# Designing an antibody Fv against HybG

The target is hydrogenase maturation factor HybG from Kluyvera ascorbata.

Target sequence: MCIGVPGKIVAVGESIHEPAWVEINAIKRQINLSLVCENSPQELLGCWVLVHVGFAMSIIDEDEAGNIMEILKKISGEAIIP

Starting Fv, numbered sequentially along each chain: VH: QVQLKQSGPGLVQPSQSLSITCTVSGFSLTEDDVHWVRQSPGKGLEWLGVISYSGNTQYNTPFTSRLSINKDNSKSQVFFKMNSLQSNDTAIYYCARESIRTMPTIDYWGQGTLVTVSA VL: DILLTQSPVILSVSPGERVSFSCRASQSVDQNLHWYQQRTNGSPRLLIKYSSTLESGIPSRFSGSGSGTDFTLSINSVESEDIADYYCQQDYDSVFTFGAGTKLELK

Here is the predicted structure of the unmutated complex.
């Protein structure tokens, strides 16, 4: 079981050890990039990710993010809130 | 120089709607977010909602049914509308910028708009 | 909603004294705690972001500390221009909340 919420990376630090931020439904949240960052966090800026328990679990494209958001809307019946 | 300038004060009768225009300069509405916060003697500072750089909105739960935030990026204007005002909605209403590039934080605030709802 | 409890309600100090403001959260907000100053008839002014990071243009006599539920704003030598109300604010969850404020006044 793993229901991730799509989010877009909007801010990163200079290294993986500094805070990064993802936007989920207009709200910014700190996120850990250690599971998806291969070289530097700057490469992830603007990328869509699946967010679970404060971690970016995988990188997804915009179409995948849209599809997942539609599924989550049907489950909740309201705006998606992680 | 970042500035947020709000339309002037208002006297509103019960059940009427409130509209405030926030005109921004020194940043682009396509790059940063704008929040709305009000301040009243009874509840202090109260977050109302946000419109993001991409146009997404999030509203505080008590206001979801009567609050609408929109913007016009080319005019650098954010529009706040709240319906069905009552006397306890009397407050100073602020728009405020959230810088999202490094350490997202609400940093610059408008001058405030005093809104009085007659009893 | 996350409740932020500020204490004391009023701080009365002499110029040059060190003063500390307390903010306690009803649940952990990690370091998502920010401090604002509001002078009479003014708008809030950001002082400290993310618990301890001084905002650009803010005098170095201001500092912040804490994580989780207990946070402190300090002024190491109060000046007359520091007379204001001080608020904490959290953005850890999707609904932002503010503390009720602490008023700083001179004796």
């Amino acid at each position: 079981m793993c229901i991730g919420v799509p989010g877009k990376i909007v801010a990163v630090g200079e290294s993986i050890h500094e805070p990064a931020w993802v936007e989920i439904n207009a709200i910014k949240r700190q996120i850990n990039l250690s599971l998806v960052c291969e070289n530097s966090p700057q490469e992830l800026l603007g990328c869509w990710v699946l967010v679970h328990v404060g971690f970016a679990m995988s990188i997804i494209d915009e179409d995948e993010a849209g599809n997942i958001m539609e599924i989550l809307k049907k489950i909740s019946g309201e705006a998606i809130i992680p | 120089q970042v500035q947020l300038k709000q339309s002037g004060p208002g006297l509103v009768q019960p059940s009427q709607s409130l509209s405030i225009t926030c005109t921004v300069s020194g940043f682009s509405l396509t790059e940063d977010d704008v929040h709305w916060v009000r301040q009243s003697p009874g509840k202090g500072l109260e977050w109302l909602g946000v419109i993001s750089y991409s146009g997404n909105t999030q509203y505080n739960t008590p206001f979801t049914s009567r609050l609408s935030i929109n913007k016009d990026n080319s005019k650098s204007q954010v529009f706040f509308k709240m319906n069905s005002l009552q006397s306890n909605d009397t407050a100073i209403y602020y728009c405020a910028r959230e810088s999202i590039r490094t350490m997202p934080t609400i940093d610059y605030w408008g001058q405030g708009t005093l809104v009085t709802v007659s009893a | 909603d996350i409740l932020l409890t500020q204490s004391p309600v009023i701080l009365s100090v002499s110029p040059g004294e060190r003063v500390s403001f307390s903010c306690r959260a009803s649940q952990s907000v990690d370091q998502n705690l920010h401090w604002y100053q509001q002078r009479t008839n003014g708008s809030p002014r950001l002082l400290i972001k993310y618990s301890s990071t001084l905002e650009s243009g803010i005098p170095s006599r201001f500092s912040g500390s804490g994580s989780g539920t207990d946070f402190t704003l300090s002024i190491n030598s109060v000046e007359s221009e520091d007379i204001a109300d001080y608020y904490c604010q959290q953005d850890y969850d999707s609904v932002f909340t503010f503390g009720a404020g602490t008023k700083l006044e001179l004796k």

All complexes here are computer models, so the outcomes drawn from them are predictions, not measurements.

## CDR-H1 and the light-chain loops

Round 1 pairs VH D33E with VL F96M. VH D33 forms a salt bridge with target K28, close to the like-charged target E23, and VL F96 rests on target I27. The mutations are predicted to make the Fv a weaker binder than the starting design. No reliable pose emerges, leaving the cause open.

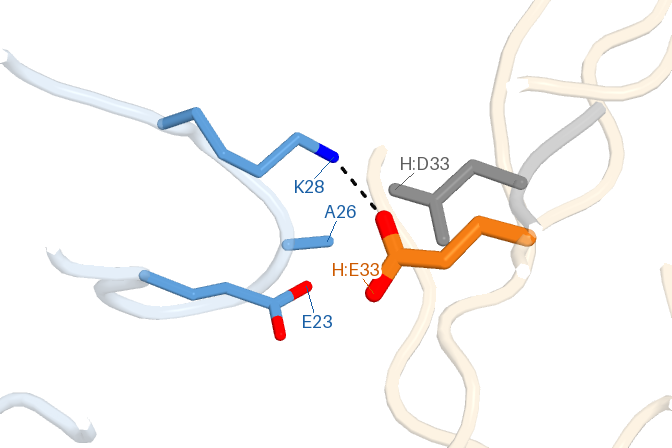
VH D33E with target E23, A26 and K28; close-ups show old side chains in gray, new ones in orange and target residues in blue. In every panel, a dashed line is a polar contact in that particular model; the text counts only contacts that most of the models share.

Round 2 tries VH T57A, VL N32L and VL F96L. VH T57 grazes target N25 and A26, VL N32 has no stable contact, and VL F96 lies against target I27. This variant is predicted to bind far less strongly. Its pose is also uncertain. Both variants so far remove the ring at VL 96, a possible shared cause.

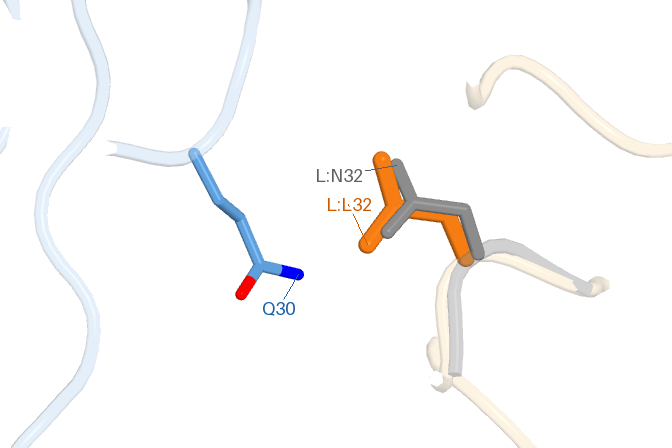
VL N32L, overlaid on the earlier design's pose, with target Q30.

Round 3 combines VH S99I, at a position without lasting contact, with VL F96Y, again facing target I27. With these in place, the Fv is expected to bind better, and it becomes the current lead. VH I99 makes no lasting contact either, VL Y96 still packs against target I27, and VH N56 gains a hydrogen bond to the target N25 backbone. Keeping an aromatic ring may suit the hydrophobic isoleucine, though neither mutation is tested alone.

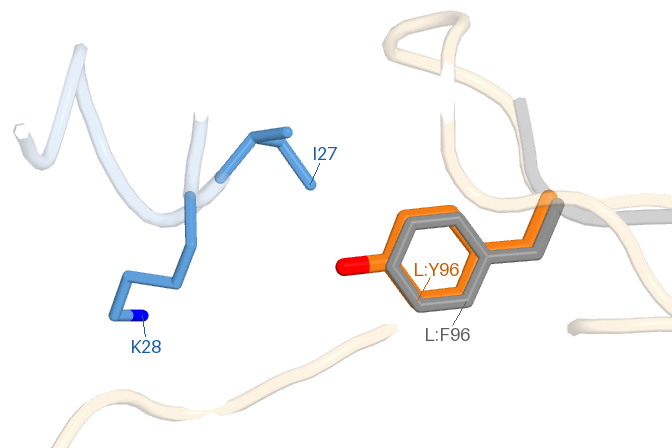
VL F96Y with target I27 and K28.

Round 4 makes VL Y92E, where the tyrosine's backbone hydrogen-bonds to target R29. Predicted binding improves, and the mutation is kept. The backbone bond persists, while VH E98 loses a salt bridge to target K28. No new contact explains the gain, but a negative charge near the arginine is likely favorable.

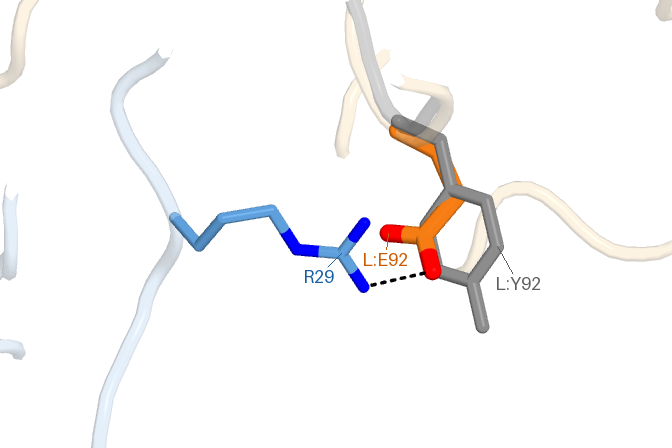
VL Y92E with target R29.

## CDR-H2 and target residues 23 to 27

Round 5 introduces VH N56I and Q58S. Both original residues hydrogen-bond to target N25, and VH Q58 also leans on target I27. In the model, the pair lowers affinity relative to the current lead. VH I56 still packs against target N25, but VH S58 makes only glancing contacts. Both hydrogen bonds vanish, along with one from the VH T57 backbone, suggesting that this target loop needs polar partners.

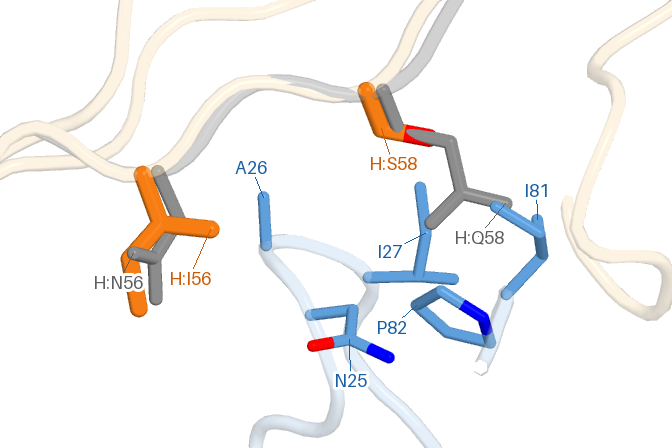
VH Q58S and N56I with target N25, A26, I27, I81 and P82.

Round 6 tests VH S54N and T57M. VH S54 skims target E23, and the VH T57 backbone bonds to target N25. The pair is a predicted loss for binding. VH N54 and N56 now hydrogen-bond to target E23, but VH 56 and 57 give up their bonds to target N25, apparently a poor trade here.

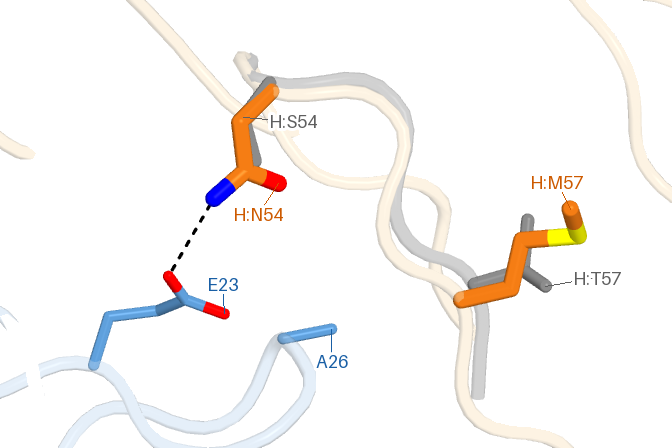
VH T57M and S54N with target E23 and A26.

Round 7 repeats VH S54N and T57M and adds VH Y53L, replacing a ring that lies against target V10 and E23. The trio is predicted to make a binder superior to the current lead, and all three carry forward. VH L53 only brushes the target, while VH S52, N54 and N56 all hydrogen-bond to target E23, at the cost of bonds to target N25. Y53L alone separates this from round 6, so the smaller side chain probably lets these donors settle around the carboxylate.

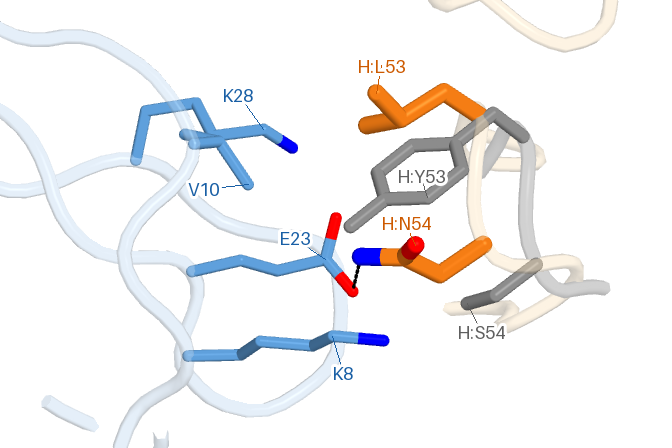
VH Y53L and S54N with target K8, V10, E23 and K28.

Round 8 brings VH N56D, VH M57T and VL E92F. VH N56 bonds to target E23 and packs against A26, VH M57 grazes the target, and the VL E92 backbone bonds to target R29. This variant is expected to bind much less strongly. VL F92 keeps the backbone bond and VH T57 remains peripheral, but all three bonds to target E23 disappear. VH D56 may repel that glutamate, and losing the charge at VL 92 could add to the cost.

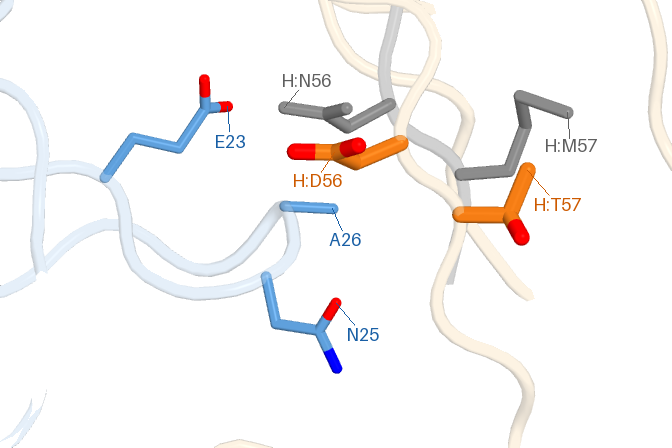
VH N56D and M57T with target E23, N25 and A26.

## CDR-H2 and the CDR3 loops

Round 9 makes VH Q58P and E98V. The glutamine rests on target I27, and the glutamate just reaches target K28. With these in place, the Fv is predicted to bind far worse. There is no dependable pose to interpret, though proline could distort the backbone at VH 58.

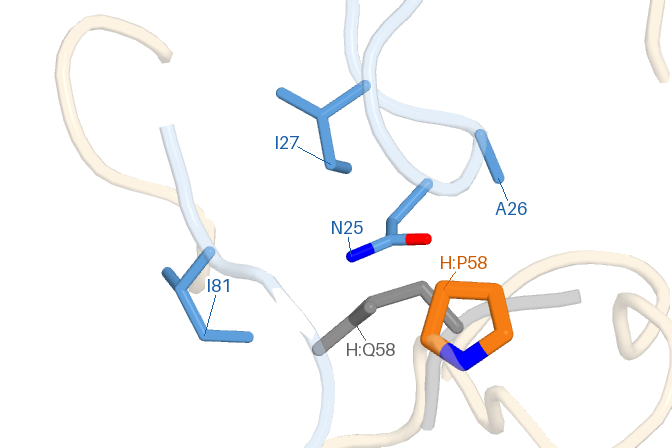
VH Q58P, overlaid on the earlier design's pose, with target N25, A26, I27 and I81.

Round 10 tries VH Q58N, again beside target I27, with VH T105I, at a position lacking stable contact. Predicted binding remains comparable, and the current lead stays. VH N58 keeps the packing and adds a hydrogen bond to the target N25 backbone, while VH I105 forms no stable contact. VL Y96 loses its hold on target I27, perhaps offsetting the new bond.

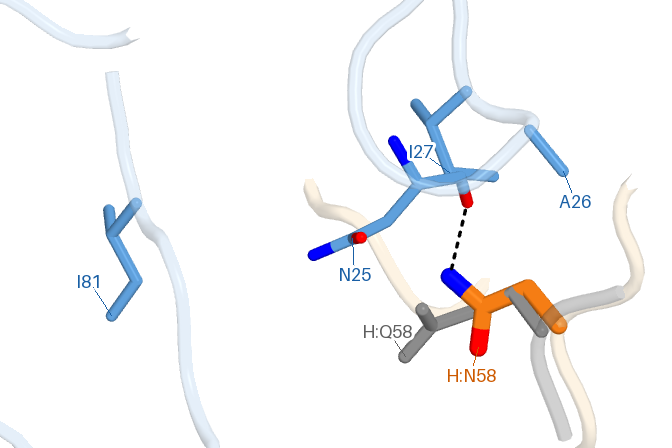
VH Q58N with target N25, A26, I27 and I81.

Round 11 combines VH Q58N with VH R101K and VL V95P. VH R101 brushes target V10, A11 and L45, and VL V95 has no lasting contact. In the model, the set boosts affinity, and it becomes the current lead. VH N58 again bonds to the target N25 backbone, and VH K101 only grazes target A11. VL D93 gains a salt bridge to target R29, and VL S94 packs against target I27. VL P95 may shape CDR-L3 for these contacts without making its own, but its contribution is not isolated.

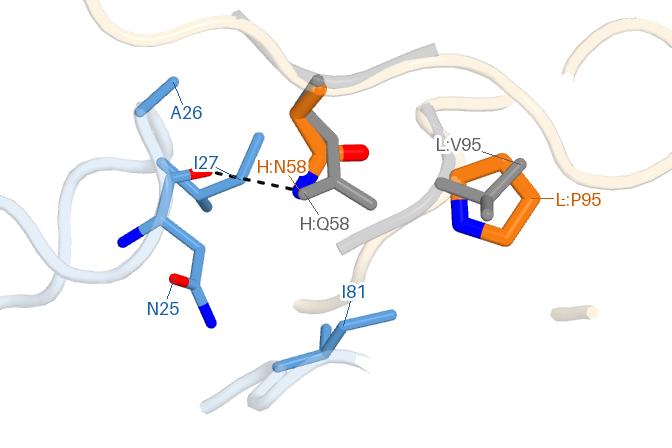
VH Q58N and VL V95P with target N25, A26, I27 and I81.

Round 12 tests VH S52V, VL E92L and VL S94G. VH S52 bonds to target E23 and touches A26, VL E92 now has both a backbone bond and a salt bridge to target R29, and VL S94 meets target I27. The set is a large predicted loss. VH V52 packs against target E23, but all three hydrogen bonds to it go, and VL L92 and G94 scarcely reach the target. Removing polar partners from two charged sites likely outweighs new packing by CDR-H3.

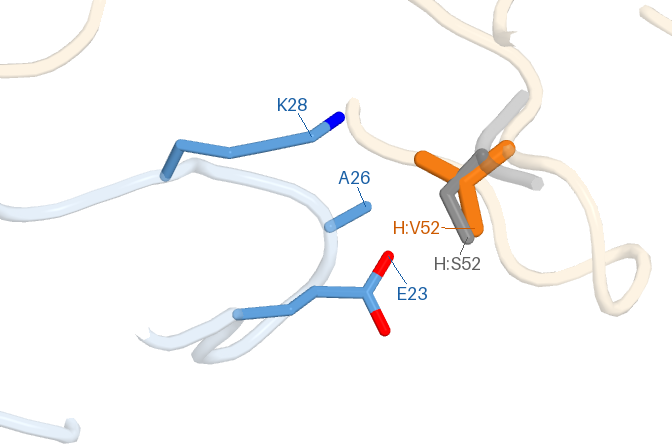
VH S52V with target E23, A26 and K28.

## Around target E23, K28 and R29

Round 13 makes VH N54L, replacing a residue that bonds to and packs against target E23. The mutation leaves computed binding on par with the current lead and is not kept. VH L54 lies against target K8 and E23, so extra packing may compensate for the missing hydrogen bond.

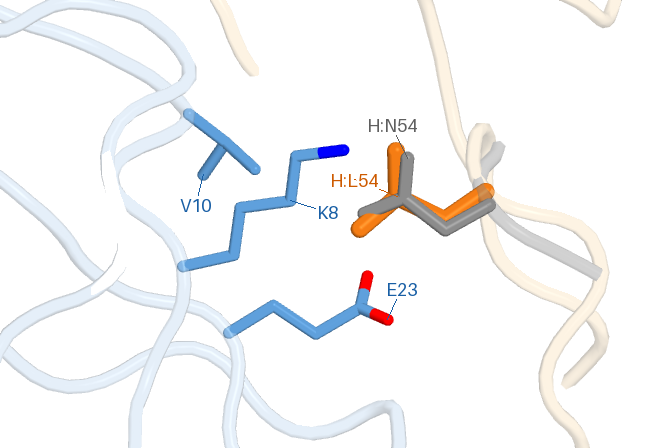
VH N54L with target K8, V10 and E23.

Round 14 pairs VH D33A with VH N56G. The aspartate bridges to target K28, and the asparagine contacts target E23 and A26. This variant is predicted to bind less strongly. VH A33 loses contact, VH G56 barely reaches target A26, and VH I100 comes off target K28. New salt bridges to that lysine from VH E98 and VL D91 apparently cannot cover the losses.

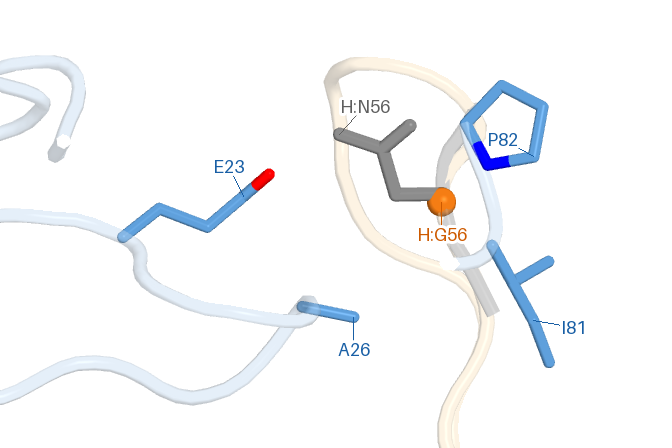
VH N56G with target E23, A26, I81 and P82.

Round 15 tries VH E98Y, where the glutamate only skims target K28. With it in place, the Fv is expected to bind about the same, so the current lead stands. VH Y98 packs against the lysine while VH P104 stops doing so, seemingly an even exchange.

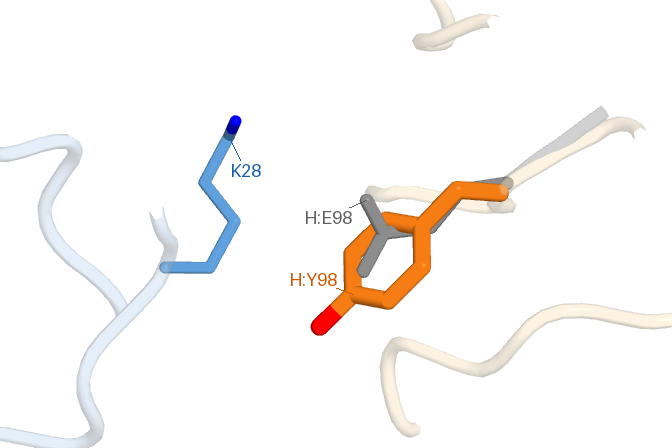
VH E98Y with target K28.

Round 16 introduces VH N56Y, VH N58Y and VL S94D. The asparagines hydrogen-bond to target E23 and the N25 backbone, respectively, and the serine touches target I27. Predicted binding deteriorates. The tyrosines retain packing on target A26 and I27 but lose both hydrogen bonds, which likely matters more than the salt bridge VL D94 adds to target R29.

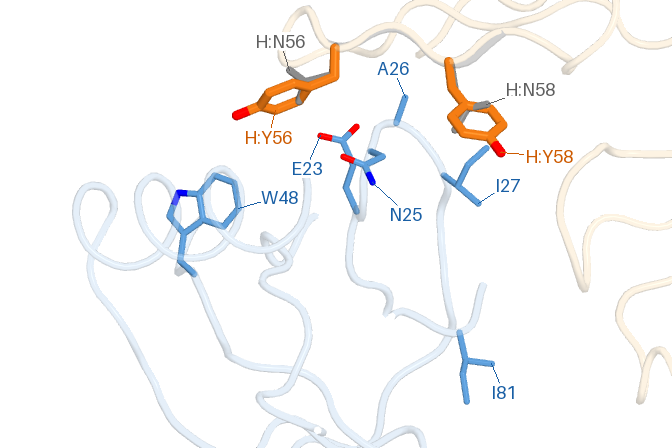
VH N58Y and N56Y with target E23, N25, A26, I27, W48 and I81.

Round 17 combines VH S52M, VH L53Y and VL E92W. VH S52 bonds to target E23, VH L53 grazes target V10, E23 and K28, and VL E92 pairs with target R29. In the model, these sharply lower affinity. The pose shifts: VH Y53 bonds to target E23, but VH 52 and 54 no longer do, and VH W47 leaves target I27. VL W92 trades the salt bridge for packing. The added bulk probably disturbs the fit.

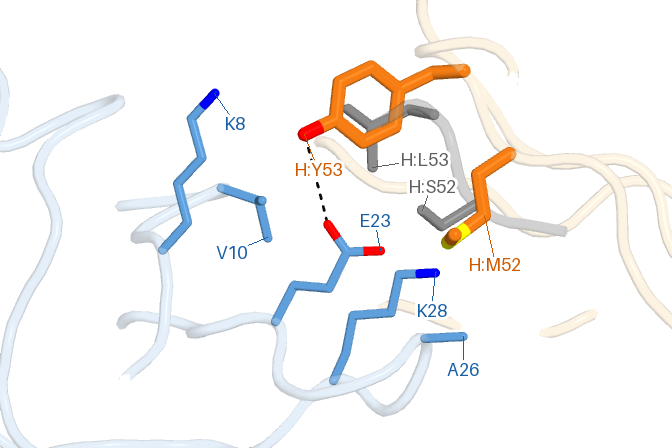
VH S52M and L53Y with target K8, V10, E23, A26 and K28.

## What HybG wants from a binder

The best design comes from round 11 and is predicted to bind far better than the start, with a confidently modeled interface. It carries VH Y53L, S54N, T57M, Q58N, S99I and R101K, plus VL Y92E, V95P and F96Y.

Final sequence: VH: QVQLKQSGPGLVQPSQSLSITCTVSGFSLTEDDVHWVRQSPGKGLEWLGVISLNGNMNYNTPFTSRLSINKDNSKSQVFFKMNSLQSNDTAIYYCAREIIKTMPTIDYWGQGTLVTVSA VL: DILLTQSPVILSVSPGERVSFSCRASQSVDQNLHWYQQRTNGSPRLLIKYSSTLESGIPSRFSGSGSGTDFTLSINSVESEDIADYYCQQDEDSPYTFGAGTKLELK

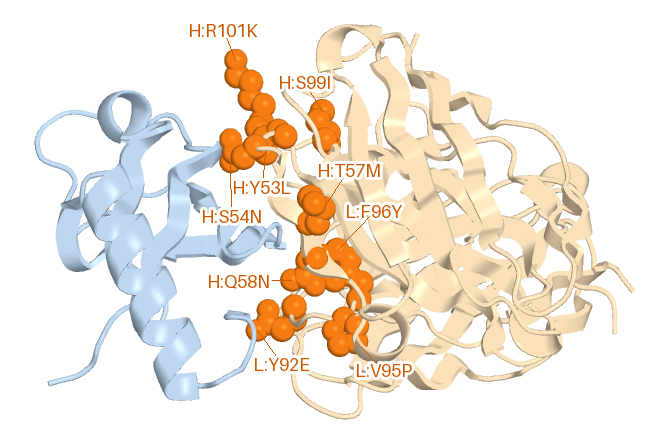
The final complex, with the target in pale blue, the Fv in pale orange and side chains that differ from the start as orange spheres.

The predictions favor small, neutral hydrogen-bond donors around target E23, especially VH S52 and N56. VH 54 accepts asparagine or leucine, and with N54 and M57 present, VH 53 does better as leucine than tyrosine. VH N58 bonds to the target N25 backbone and joins VH W47, VL S94 and the aromatic VL Y96 around target I27.

They also favor acidic partners for the basic residues: VH D33 for target K28, and VL E92 and D93 for target R29. Nonpolar packing completes the interface, with VH V50 on target A26, VH I100 on target V10 and K28, and VH P104 and VL Y50 on target W21.

Changes to avoid, judged mostly from combined mutations, are hydrophobic residues at VH 52 or VL 92, replacing VH D33 or N56, proline at VH 58, and losing the ring at VL 96. An extra salt bridge does not appear to rescue a design that gives up the hydrogen bonds to target E23 or N25.